# Lecture Notes: Redesigning an Antibody Fv against a Bacterial Synthase

The surface covered by this binder is mostly helical, with a short loop at its edge. Greasy side chains (phenylalanine, leucine, proline) sit beside a strongly charged stretch in which several arginines surround a few acids. It belongs to holo-[acyl-carrier-protein] synthase from Nitrospirales, an enzyme that attaches the phosphopantetheine arm to acyl carrier protein. The binder is an antibody Fv with a heavy chain (HC) and a light chain (LC). All the structures and binding outcomes below came from computation; none was measured in a laboratory.

Target: MIIGIGIDLVRIDRLQAIATRWEDRFLARVYTCAERDECFARATPFPALAGRFALKEAMFKALGTGWNSGISWVEVEVFTDGTGKPMIRTSGKVHELLDSKKASTIHVTASHDGDYAIGQVILTKDDCEK

Starting design: VH: QVQLQQSGADLVRPGASVKLSCTASGFTIRRAFLHWVKQRPEQGLEWIGRIFAGFGDIKYAPKFQDKATLTADTSSNTAYLQLSSLTSEDTAVYYCGRSHGSISWGQGTTLTVSS VL: DIVMTQSQKLMSTSVGDRVSITCKASQIIGDDVAWYQQKPGQSPKPLIYLASKRQTGVPDRFTGSGSGTDFTLTINNVQSDDLADYFCLQRFDPPYTFGAGTKLELK

This is the structural model for those sequences.
């Protein structure tokens, strides 16, 4: 059963401008060390950073972020499996919100083309049935 | 441990060029913003510019646009400051620093320009 | 260019005192100010960033305050090891600019 959906669209150049303006004061607030290490190992890091930003925003929208002012960006960590598929792990208040909504699975996808990255999150819970 | 190791003191003639190095350990410069500053006793600290090696993004203070060239080599984890057409006004201590909350500086390189 | 003015070039103090060092920006810059300590022959050491956030490893007796144009570094319970030059830095708009410094010495 779907219990939440979120989508977000991010301008890559605007994200890059924020990062170059604020440097680690932005990057460390939004991204974990693991996320930064992975993205900056790439030849073009900002499309990947923008995709992760979009997924974090999509997660907050799927959770209804107006209900919780105490959440932090780094509580939503985006990583990839061996095939490059994006996945999310959660911590802190975000994890507690997921538990309270009985979310069992977090489905994510991201893409980028041209000036934009897009991220989508779908939260589902298992139905106990045969 | 995080460190920035700068090249040793240098004595150069007016009109020459020099390339100062800043080698990072404990982190990759590919994901760091590295800043360069000039310090003279009477003029204090002056920001020269910064480089982000991971994307090749460079910004200079206007005063240094025709004096300084910032480069980086991610394979050696080293950033460089090249100063051209040296004059006595270029005699100073030069620091490289990484952005981490504030900016954390290396030990500095003393450059002396004399005939 | 944003000018950062430290009107106090030299301040004399005693161990145990509370000292406030000021820095004024030539325009509104929010809170994007850092403070540095420098001893002779050493590189500048970071103390405070974003006006009030303490850099890791900096003692609690160092505090920063202010926003907009007026910023203060306060040193509580001054110790002999705190004798140094103190600089502010704005990182609001390039070129980033430093104050001229305030030297703290013992009476």
């Amino acid at each position: 059963m779907i219990i939440g959906i979120g989508i977000d669209l991010v301008r890559i150049d605007r994200l890059q401008a924020i990062a170059t303006r604020w440097e680690d004061r932005f990057l460390a607030r939004v991204y974990t060390c693991a996320e930064r290490d992975e993205c900056f190992a790439r030849a073009t890091p900002f499309p990947a950073l923008a995709g992760r930003f979009a997924l974090k925003e999509a997660m907050f929208k799927a959770l209804g972020t107006g209900w919780n002012s105490g959440i932090s960006w780094v509580e939503v960590e985006v990583f990839t499996d061996g095939t490059g598929k994006p996945m999310i792990r959660t911590s802190g208040k975000v994890h507690e919100l997921l538990d309270s909504k009985k979310a069992s699975t977090i489905h994510v996808t991201a893409s980028h083309d041209g000036d934009y990255a897009i991220g989508q999150v779908i939260l589902t819970k298992d139905d106990c049935e045969k | 441990q995080v460190q920035l190791q700068q090249s040793g003191a240098d004595l150069v003639r007016p009109g020459a060029s020099v390339k100062l190095s800043c080698t990072a350990s404990g982190f990759t410069i590919r994901r760091a913003f590295l800043h360069w500053v000039k310090q003279r006793p009477e003029q204090g600290l002056e920001w020269i510019g910064r480089i982000f090696a991971g994307f090749g993004d460079i910004k200079y203070a206007p005063k240094f646009q025709d004096k300084a060239t910032l480069t980086a080599d991610t394979s050696s984890n080293t950033a460089y400051l090249q100063l051209s057409s040296l004059t006595s006004e270029d005699t100073a201590v030069y620091y490289c620093g990484r952005s981490h909350g504030s900016i954390s500086w290396g030990q500095g390189t003393t450059l002396t320009v004399s005939s | 260019d944003i000018v950062m003015t430290q009107s106090q070039k030299l301040m004399s103090t005693s161990v145990g005192d509370r000292v406030s060092i000021t820095c004024k920006a030539s325009q509104i810059i929010g809170d994007d100010v850092a403070w540095y300590q420098q001893k002779p022959g050493q590189s500048p050491k970071p103390l405070i960033y974003l006006a009030s956030k303490r850099q890791t490893g900096v003692p609690d007796r160092f505090t920063g305050s202010g926003s907009g144009t007026d910023f203060t570094l306060t040193i509580n319970n001054v110790q002999s090891d705190d004798l140094a030059d103190y600089f502010c830095l704005q990182r609001f708009d390039p070129p980033y600019t430093f104050g001229a410094g305030t030297k703290l010495e013992l009476k």

Residues are numbered sequentially along each chain, not by an antibody scheme. In the starting model, HC Phe33 packed against target Thr20, Glu23 and Leu27, HC Arg50 formed a salt bridge with target Glu23, and HC Phe52 and Phe55 covered target Phe40, Pro45 and Phe46. On the other side, LC Asp32 paired with target Arg21 and Arg25, and LC Leu50 lay against target Arg25. In each round, mutations were made to the working design, which was replaced only when a variant ranked better.

1. The first round combined HC Arg31→Asn, HC Gly54→Val and LC Tyr96→Lys. HC Arg31 had a salt bridge with target Asp37 but also sat near the like charge of target Arg36; HC Gly54 and LC Tyr96 made only slight contacts, with target Pro45 and with target Arg21 and Glu23. The variant ranked better and became the working design. The pose shifted, and the Asn31 side chain now hydrogen-bonded to the backbone of target Phe40 and Arg42. Neutral Asn may have helped by removing the repulsion from Arg36, but the three mutations were not separated.

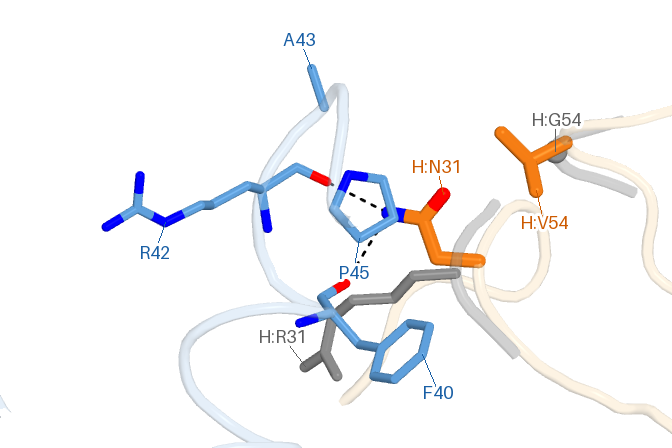
HC Arg31→Asn and HC Gly54→Val are shown near target Phe40, Arg42, Ala43 and Pro45, with the old binder laid onto the new pose; old side chains are gray, new ones orange and target residues blue. Only one of the repeated predictions is pictured each time, with dashes for its possible hydrogen bonds; only those that persist from model to model count as bonds in the text.

2. Next came HC Phe55→Tyr with LC Arg91→Glu. HC Phe55 packed on target Gln16 and Phe46, while LC Arg91 held a salt bridge with target Asp24. The pair was a poorer predicted binder, so the working design stayed. Tyr55 kept its packing and added a hydrogen bond to Gln16, whereas Glu91 only grazed target Arg25. Reversing the charge at LC 91 gave up the attraction to Asp24, a plausible reason for the drop.

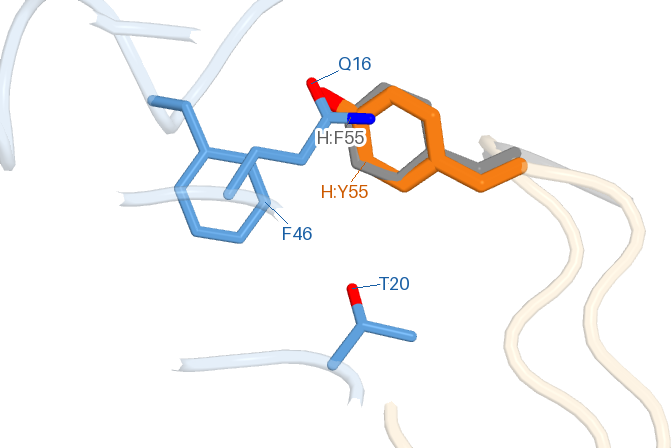
This close-up shows HC Phe55→Tyr with target Gln16, Thr20 and Phe46.

3. The third round joined HC Ile29→Val, HC His100→Asp and LC Asp32→Glu. HC Ile29 had no steady target contact, HC His100 packed on target Cys33 and Arg36 and hydrogen-bonded to Asp37, and LC Asp32 lightly touched target Arg25. The result ranked about the same, and the working design was kept. Glu32 gained a salt bridge with Arg25, but Asp100 ended up near the like charge of target Asp24. Those two effects may have offset each other.

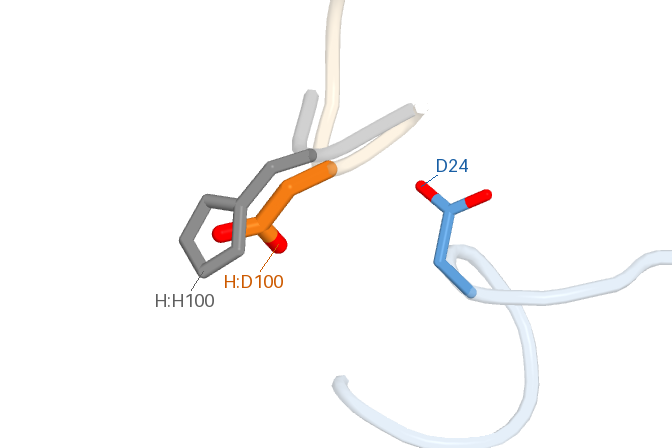
HC His100→Asp is shown beside target Asp24, with the old binder laid onto the new pose.

4. A single mutation followed, LC Phe92→Tyr, at a residue that packed on target Arg25. It was expected to bind about as strongly as before, and the working design did not change. Tyr92 packed on target Trp22 instead, and its backbone hydrogen-bonded to target Arg21. Both side chains are aromatic and similar in size, which probably explains the small effect.

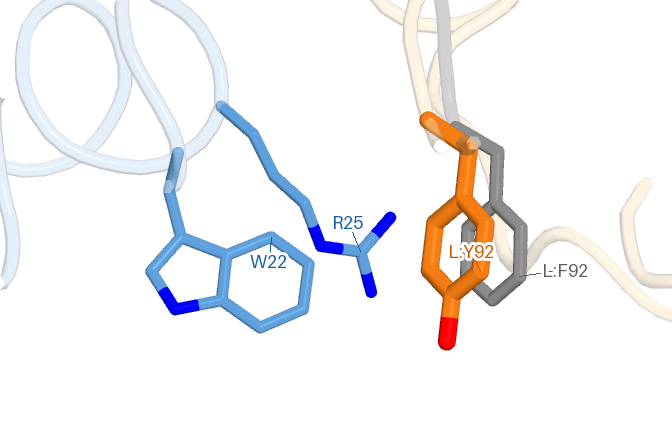
This view shows LC Phe92→Tyr with target Trp22 and Arg25.

5. Round five changed HC His35→Val, HC Asp57→Arg and LC Tyr49→Arg. HC His35 lightly touched target Glu23, HC Asp57 packed on target Thr20, and LC Tyr49 was close to target Ala28. The triple variant ranked far worse and was dropped. The model gave no trustworthy placement for the new side chains, so contacts cannot explain the fall or show which mutation caused it.

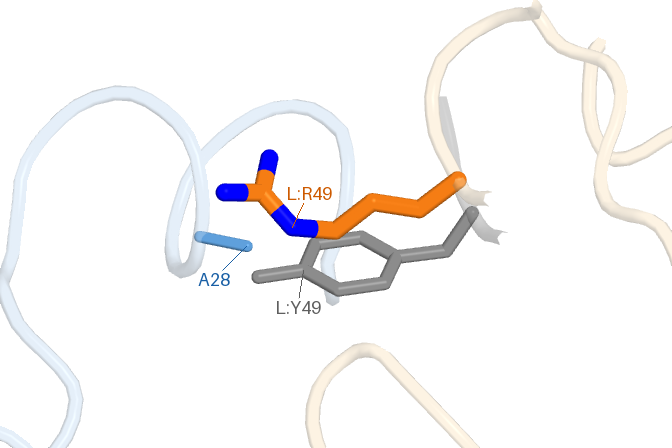
LC Tyr49→Arg is shown near target Ala28, with the variant laid onto the earlier design's pose.

6. LC Leu50→Arg was then tested alone. The leucine packed on target Ala28. The mutant was expected to be a weaker binder, and the working design stood. Arg50 now lay close to the like charge of target Arg29, and HC Phe33 lost its packing on target Thr20. Repulsion in this arginine-rich area is the likely problem.

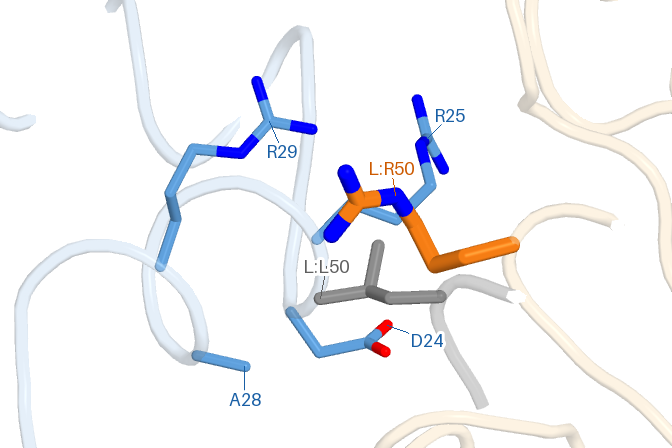
This close-up shows LC Leu50→Arg with target Asp24, Arg25, Ala28 and Arg29.

7. Another single mutation was HC Thr28→Ile, at a position with no steady target contact. It ranked better and was carried forward as the new working design. Ile28 packed on target Ala41, although HC Asn31 lost its packing on Phe40 and HC His100 its packing on Cys33. A greasy side chain beside alanine is a reasonable, if partial, explanation.

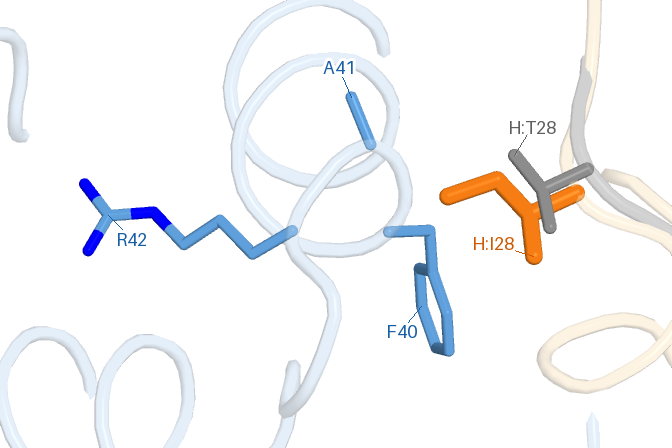
HC Thr28→Ile is shown with target Phe40, Ala41 and Arg42.

8. LC 50 was revisited with Leu50→Tyr; in the working design this leucine packed on target Arg25 and Ala28. The mutant was a far poorer predicted binder and was set aside. Tyr50 still packed on Ala28 and hydrogen-bonded to the backbone of target Asp24, but HC Gly101 lost its own backbone hydrogen bond to Asp24. Tyrosine, like arginine before it, is larger and more polar than leucine, which may be what this spot tolerates poorly.

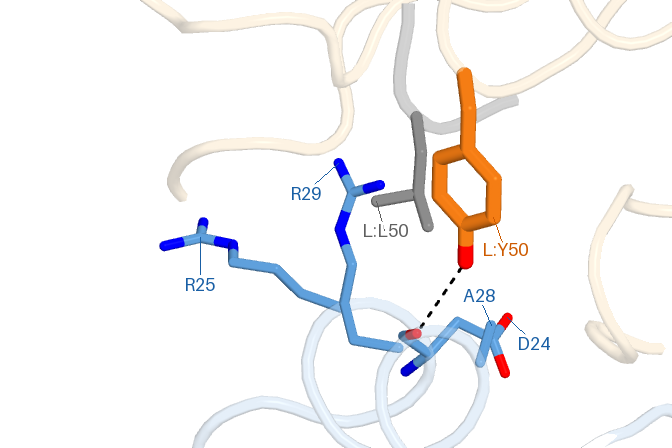
This view shows LC Leu50→Tyr with target Asp24, Arg25, Ala28 and Arg29.

9. HC His100→Ser changed a residue that packed on target Arg36 and hydrogen-bonded to Asp37. The prediction barely moved, and the working design remained. Ser100 hydrogen-bonded to Arg36, while HC Arg98 picked up a salt bridge with Asp37. That new pairing may have made up for the lost histidine contacts.

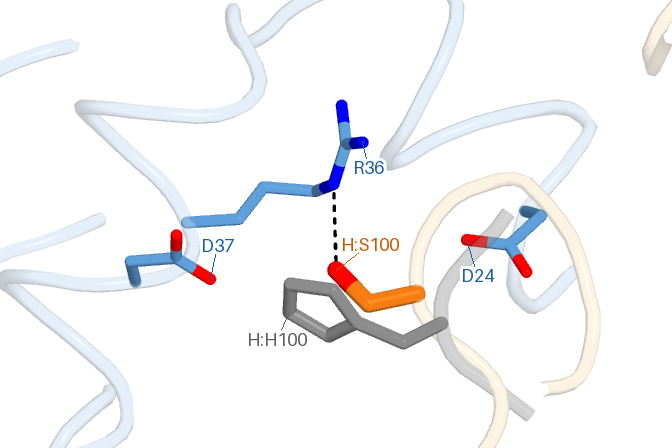
HC His100→Ser is shown near target Asp24, Arg36 and Asp37.

10. Round ten paired HC Ala32→Lys with LC Gly30→Phe, neither original residue having a steady target contact. The pair ranked far worse, leaving the working design in place. Lys32 just reached target Phe40, Phe30 found no steady partner, and HC Phe33 lost its packing on target Leu27. These contacts hardly account for so large a drop, and the pair does not show which mutation was to blame.

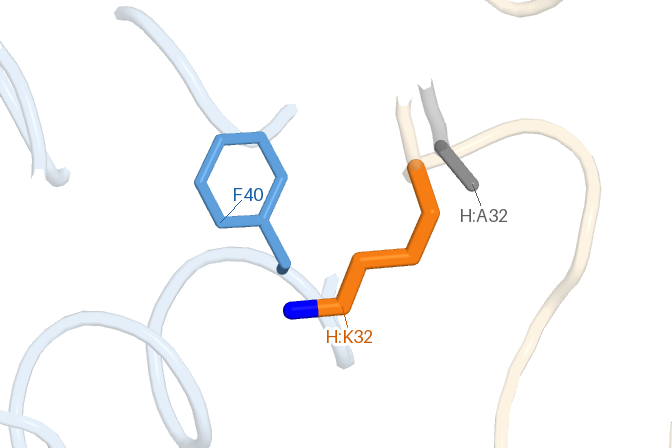
This close-up shows HC Ala32→Lys with target Phe40.

11. HC Phe52→Gly and HC Phe55→Trp were made together. Phe52 packed on target Thr20 and Phe46, and Phe55 on target Gln16 and Phe46. The variant was expected to be a much weaker binder, so it was not kept. Gly52 lost steady contact, while Trp55 packed on target Phe40 and Phe46. Glycine has no side chain with which to cover a greasy surface, a likely contributor, though Trp55 was not tested separately.

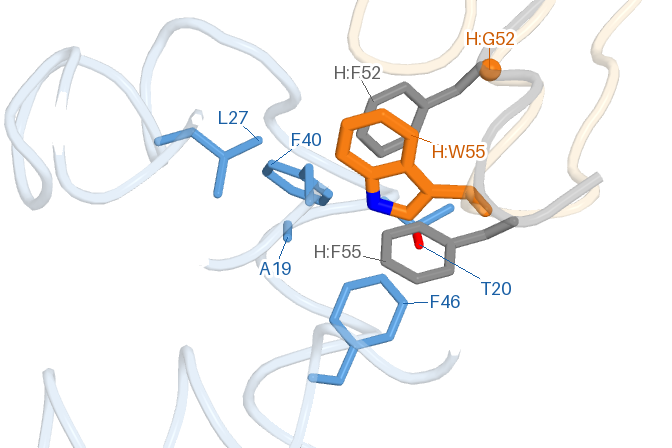
HC Phe55→Trp and HC Phe52→Gly are shown with target Ala19, Thr20, Leu27, Phe40 and Phe46, the old binder being laid onto the new pose.

12. The next pair was HC Phe33→His and LC Phe92→Asp. Phe33 packed on target Thr20, Glu23 and Leu27; Phe92 packed on target Arg25 and hydrogen-bonded to it through its backbone. This was a far poorer predicted binder, and the working design was retained. Asp92 did form a salt bridge with Arg25, and the His33 side chain hydrogen-bonded to the backbone of target Ala19, but packing on Leu27 disappeared. Histidine is smaller and more polar than phenylalanine, which may suit this greasy contact less well.

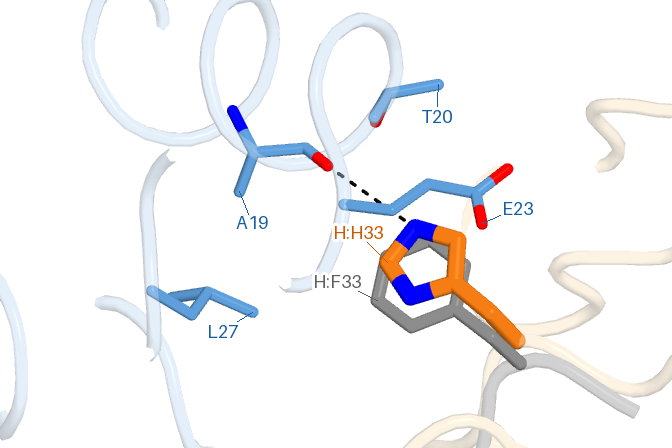
This view shows HC Phe33→His with target Ala19, Thr20, Glu23 and Leu27.

13. HC Ser99→Gly and LC Asp31→Glu altered two polar contacts: Ser99 hydrogen-bonded to target Asp24, and Asp31 formed a salt bridge with target Arg29. Together they ranked far worse and were rejected. Gly99 and Glu31 made only faint contact with those same partners. Losing both polar links probably hurt, though their separate shares are unknown.

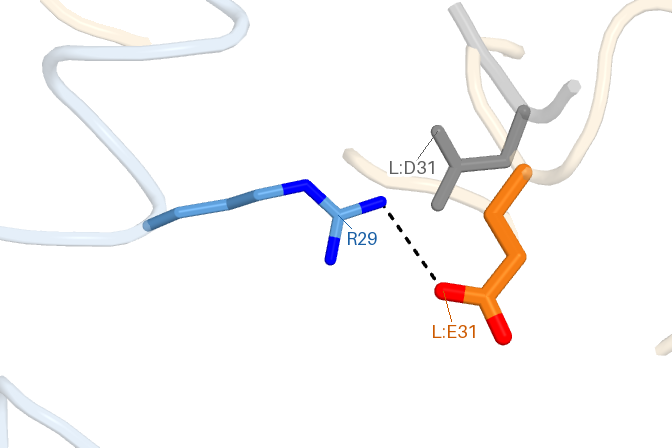
LC Asp31→Glu is shown beside target Arg29.

14. HC Phe55→Tyr returned, this time alone, replacing a phenylalanine that packed on target Gln16 and Phe46. It ranked about the same, and the working design was unchanged. Tyr55 packed on Gln16, Pro45 and Phe46, and its side chain hydrogen-bonded to the backbone of Phe46. The aromatic ring was preserved, which fits the small effect.

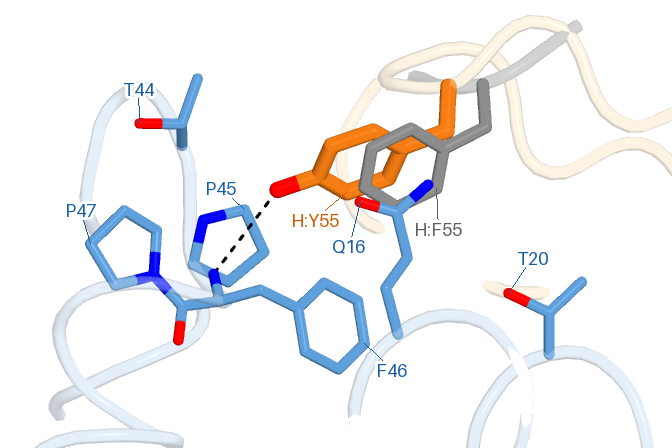
This close-up shows HC Phe55→Tyr with target Gln16, Thr20, Thr44, Pro45, Phe46 and Pro47.

15. HC Ala32→Lys reappeared, now with HC Phe52→Met. Ala32 had no steady target contact, and Phe52 packed on target Thr20 and Phe46. The pair was a better predicted binder and became the working design. The pose shifted: Met52 packed on target Phe40, and the HC Arg30 side chain hydrogen-bonded to the backbone of Phe40 and Arg42. Lys32 still had no steady contact. Methionine, unlike glycine, can keep a greasy surface covered, but the credit cannot be divided between the two mutations.

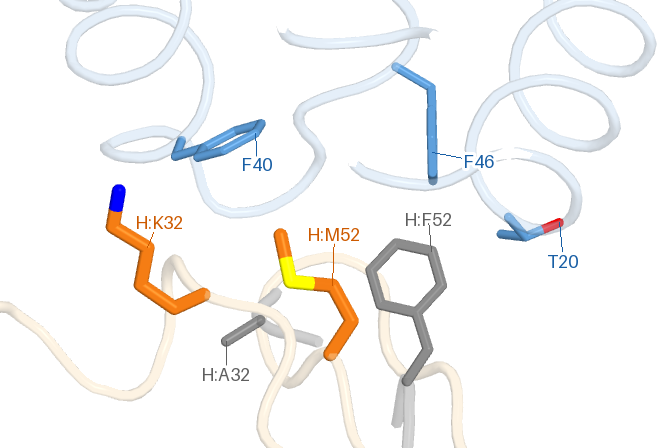
HC Phe52→Met and HC Ala32→Lys are shown with target Thr20, Phe40 and Phe46.

16. HC Phe33→Trp was combined with LC Asp93→Tyr. Phe33 packed on target Glu23 and Leu27, and Asp93 formed a salt bridge with target Arg21. The variant ranked far worse, so the working design held. Trp33 kept both contacts and added target Ala19, while Tyr93 barely met Arg21. Loss of the negative charge opposite Arg21 is one likely cause; the larger ring at HC 33 may be another.

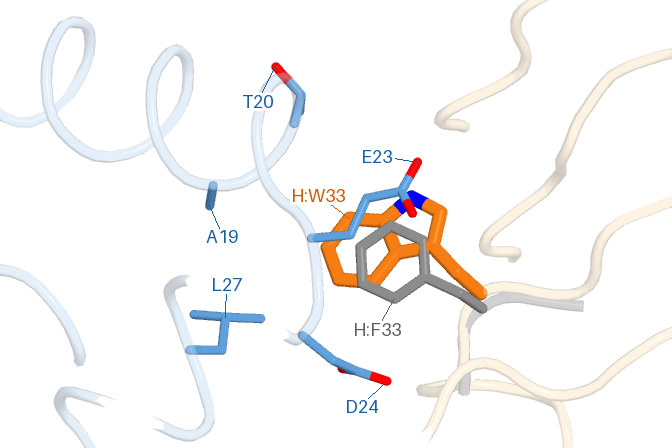
This view shows HC Phe33→Trp with target Ala19, Thr20, Glu23, Asp24 and Leu27.

The best design overall was the one from round 15, which ranked far better than the starting design.

Final design: VH: QVQLQQSGADLVRPGASVKLSCTASGFIIRNKFLHWVKQRPEQGLEWIGRIMAVFGDIKYAPKFQDKATLTADTSSNTAYLQLSSLTSEDTAVYYCGRSHGSISWGQGTTLTVSS VL: DIVMTQSQKLMSTSVGDRVSITCKASQIIGDDVAWYQQKPGQSPKPLIYLASKRQTGVPDRFTGSGSGTDFTLTINNVQSDDLADYFCLQRFDPPKTFGAGTKLELK

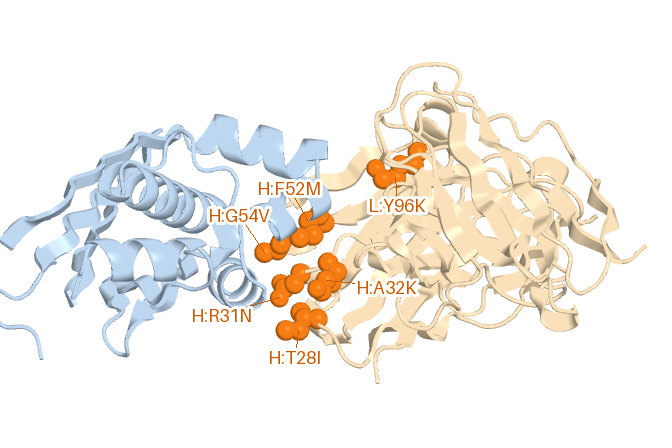
The whole final complex is shown with the target in pale blue, the binder in pale orange and the side chains that differ from the start as orange spheres.

What this target wants from a binder, as far as the predictions go, is greasy cover on one side and well-placed charge on the other. On the heavy chain, they favor phenylalanine at 33, against target Leu27; His and Trp both appeared in much poorer pairs, though neither was tested alone. Position 52 suits a hydrophobic side chain such as Met, facing target Phe40, and position 55 an aromatic one, with Phe and Tyr nearly equal. HC Arg50 pairs with target Glu23, while HC Arg30 reaches the backbone of target Phe40 and Arg42. Ile at 28 was a clear gain on its own, yet its contact with target Ala41 did not persist in the final model. Position 100 appears tolerant.

On the light chain, the predictions favor acids at 31, 32 and 93, opposite target Arg21 and Arg25, and an aromatic residue at 92. Lys96 pairs with target Glu23 in the final model. Leucine at 50 is the clearest preference, since Arg and Tyr each did worse alone.

The predictions advise against adding positive charge near target Arg29, removing the acids that face the arginines, or stripping greasy cover from target Phe40 and Phe46. Glu at LC 91 also looks unfavorable, because its partner mutation, HC Phe55→Tyr, was nearly neutral when later tested alone. Lessons drawn from combined mutations remain tentative until each change is tried separately.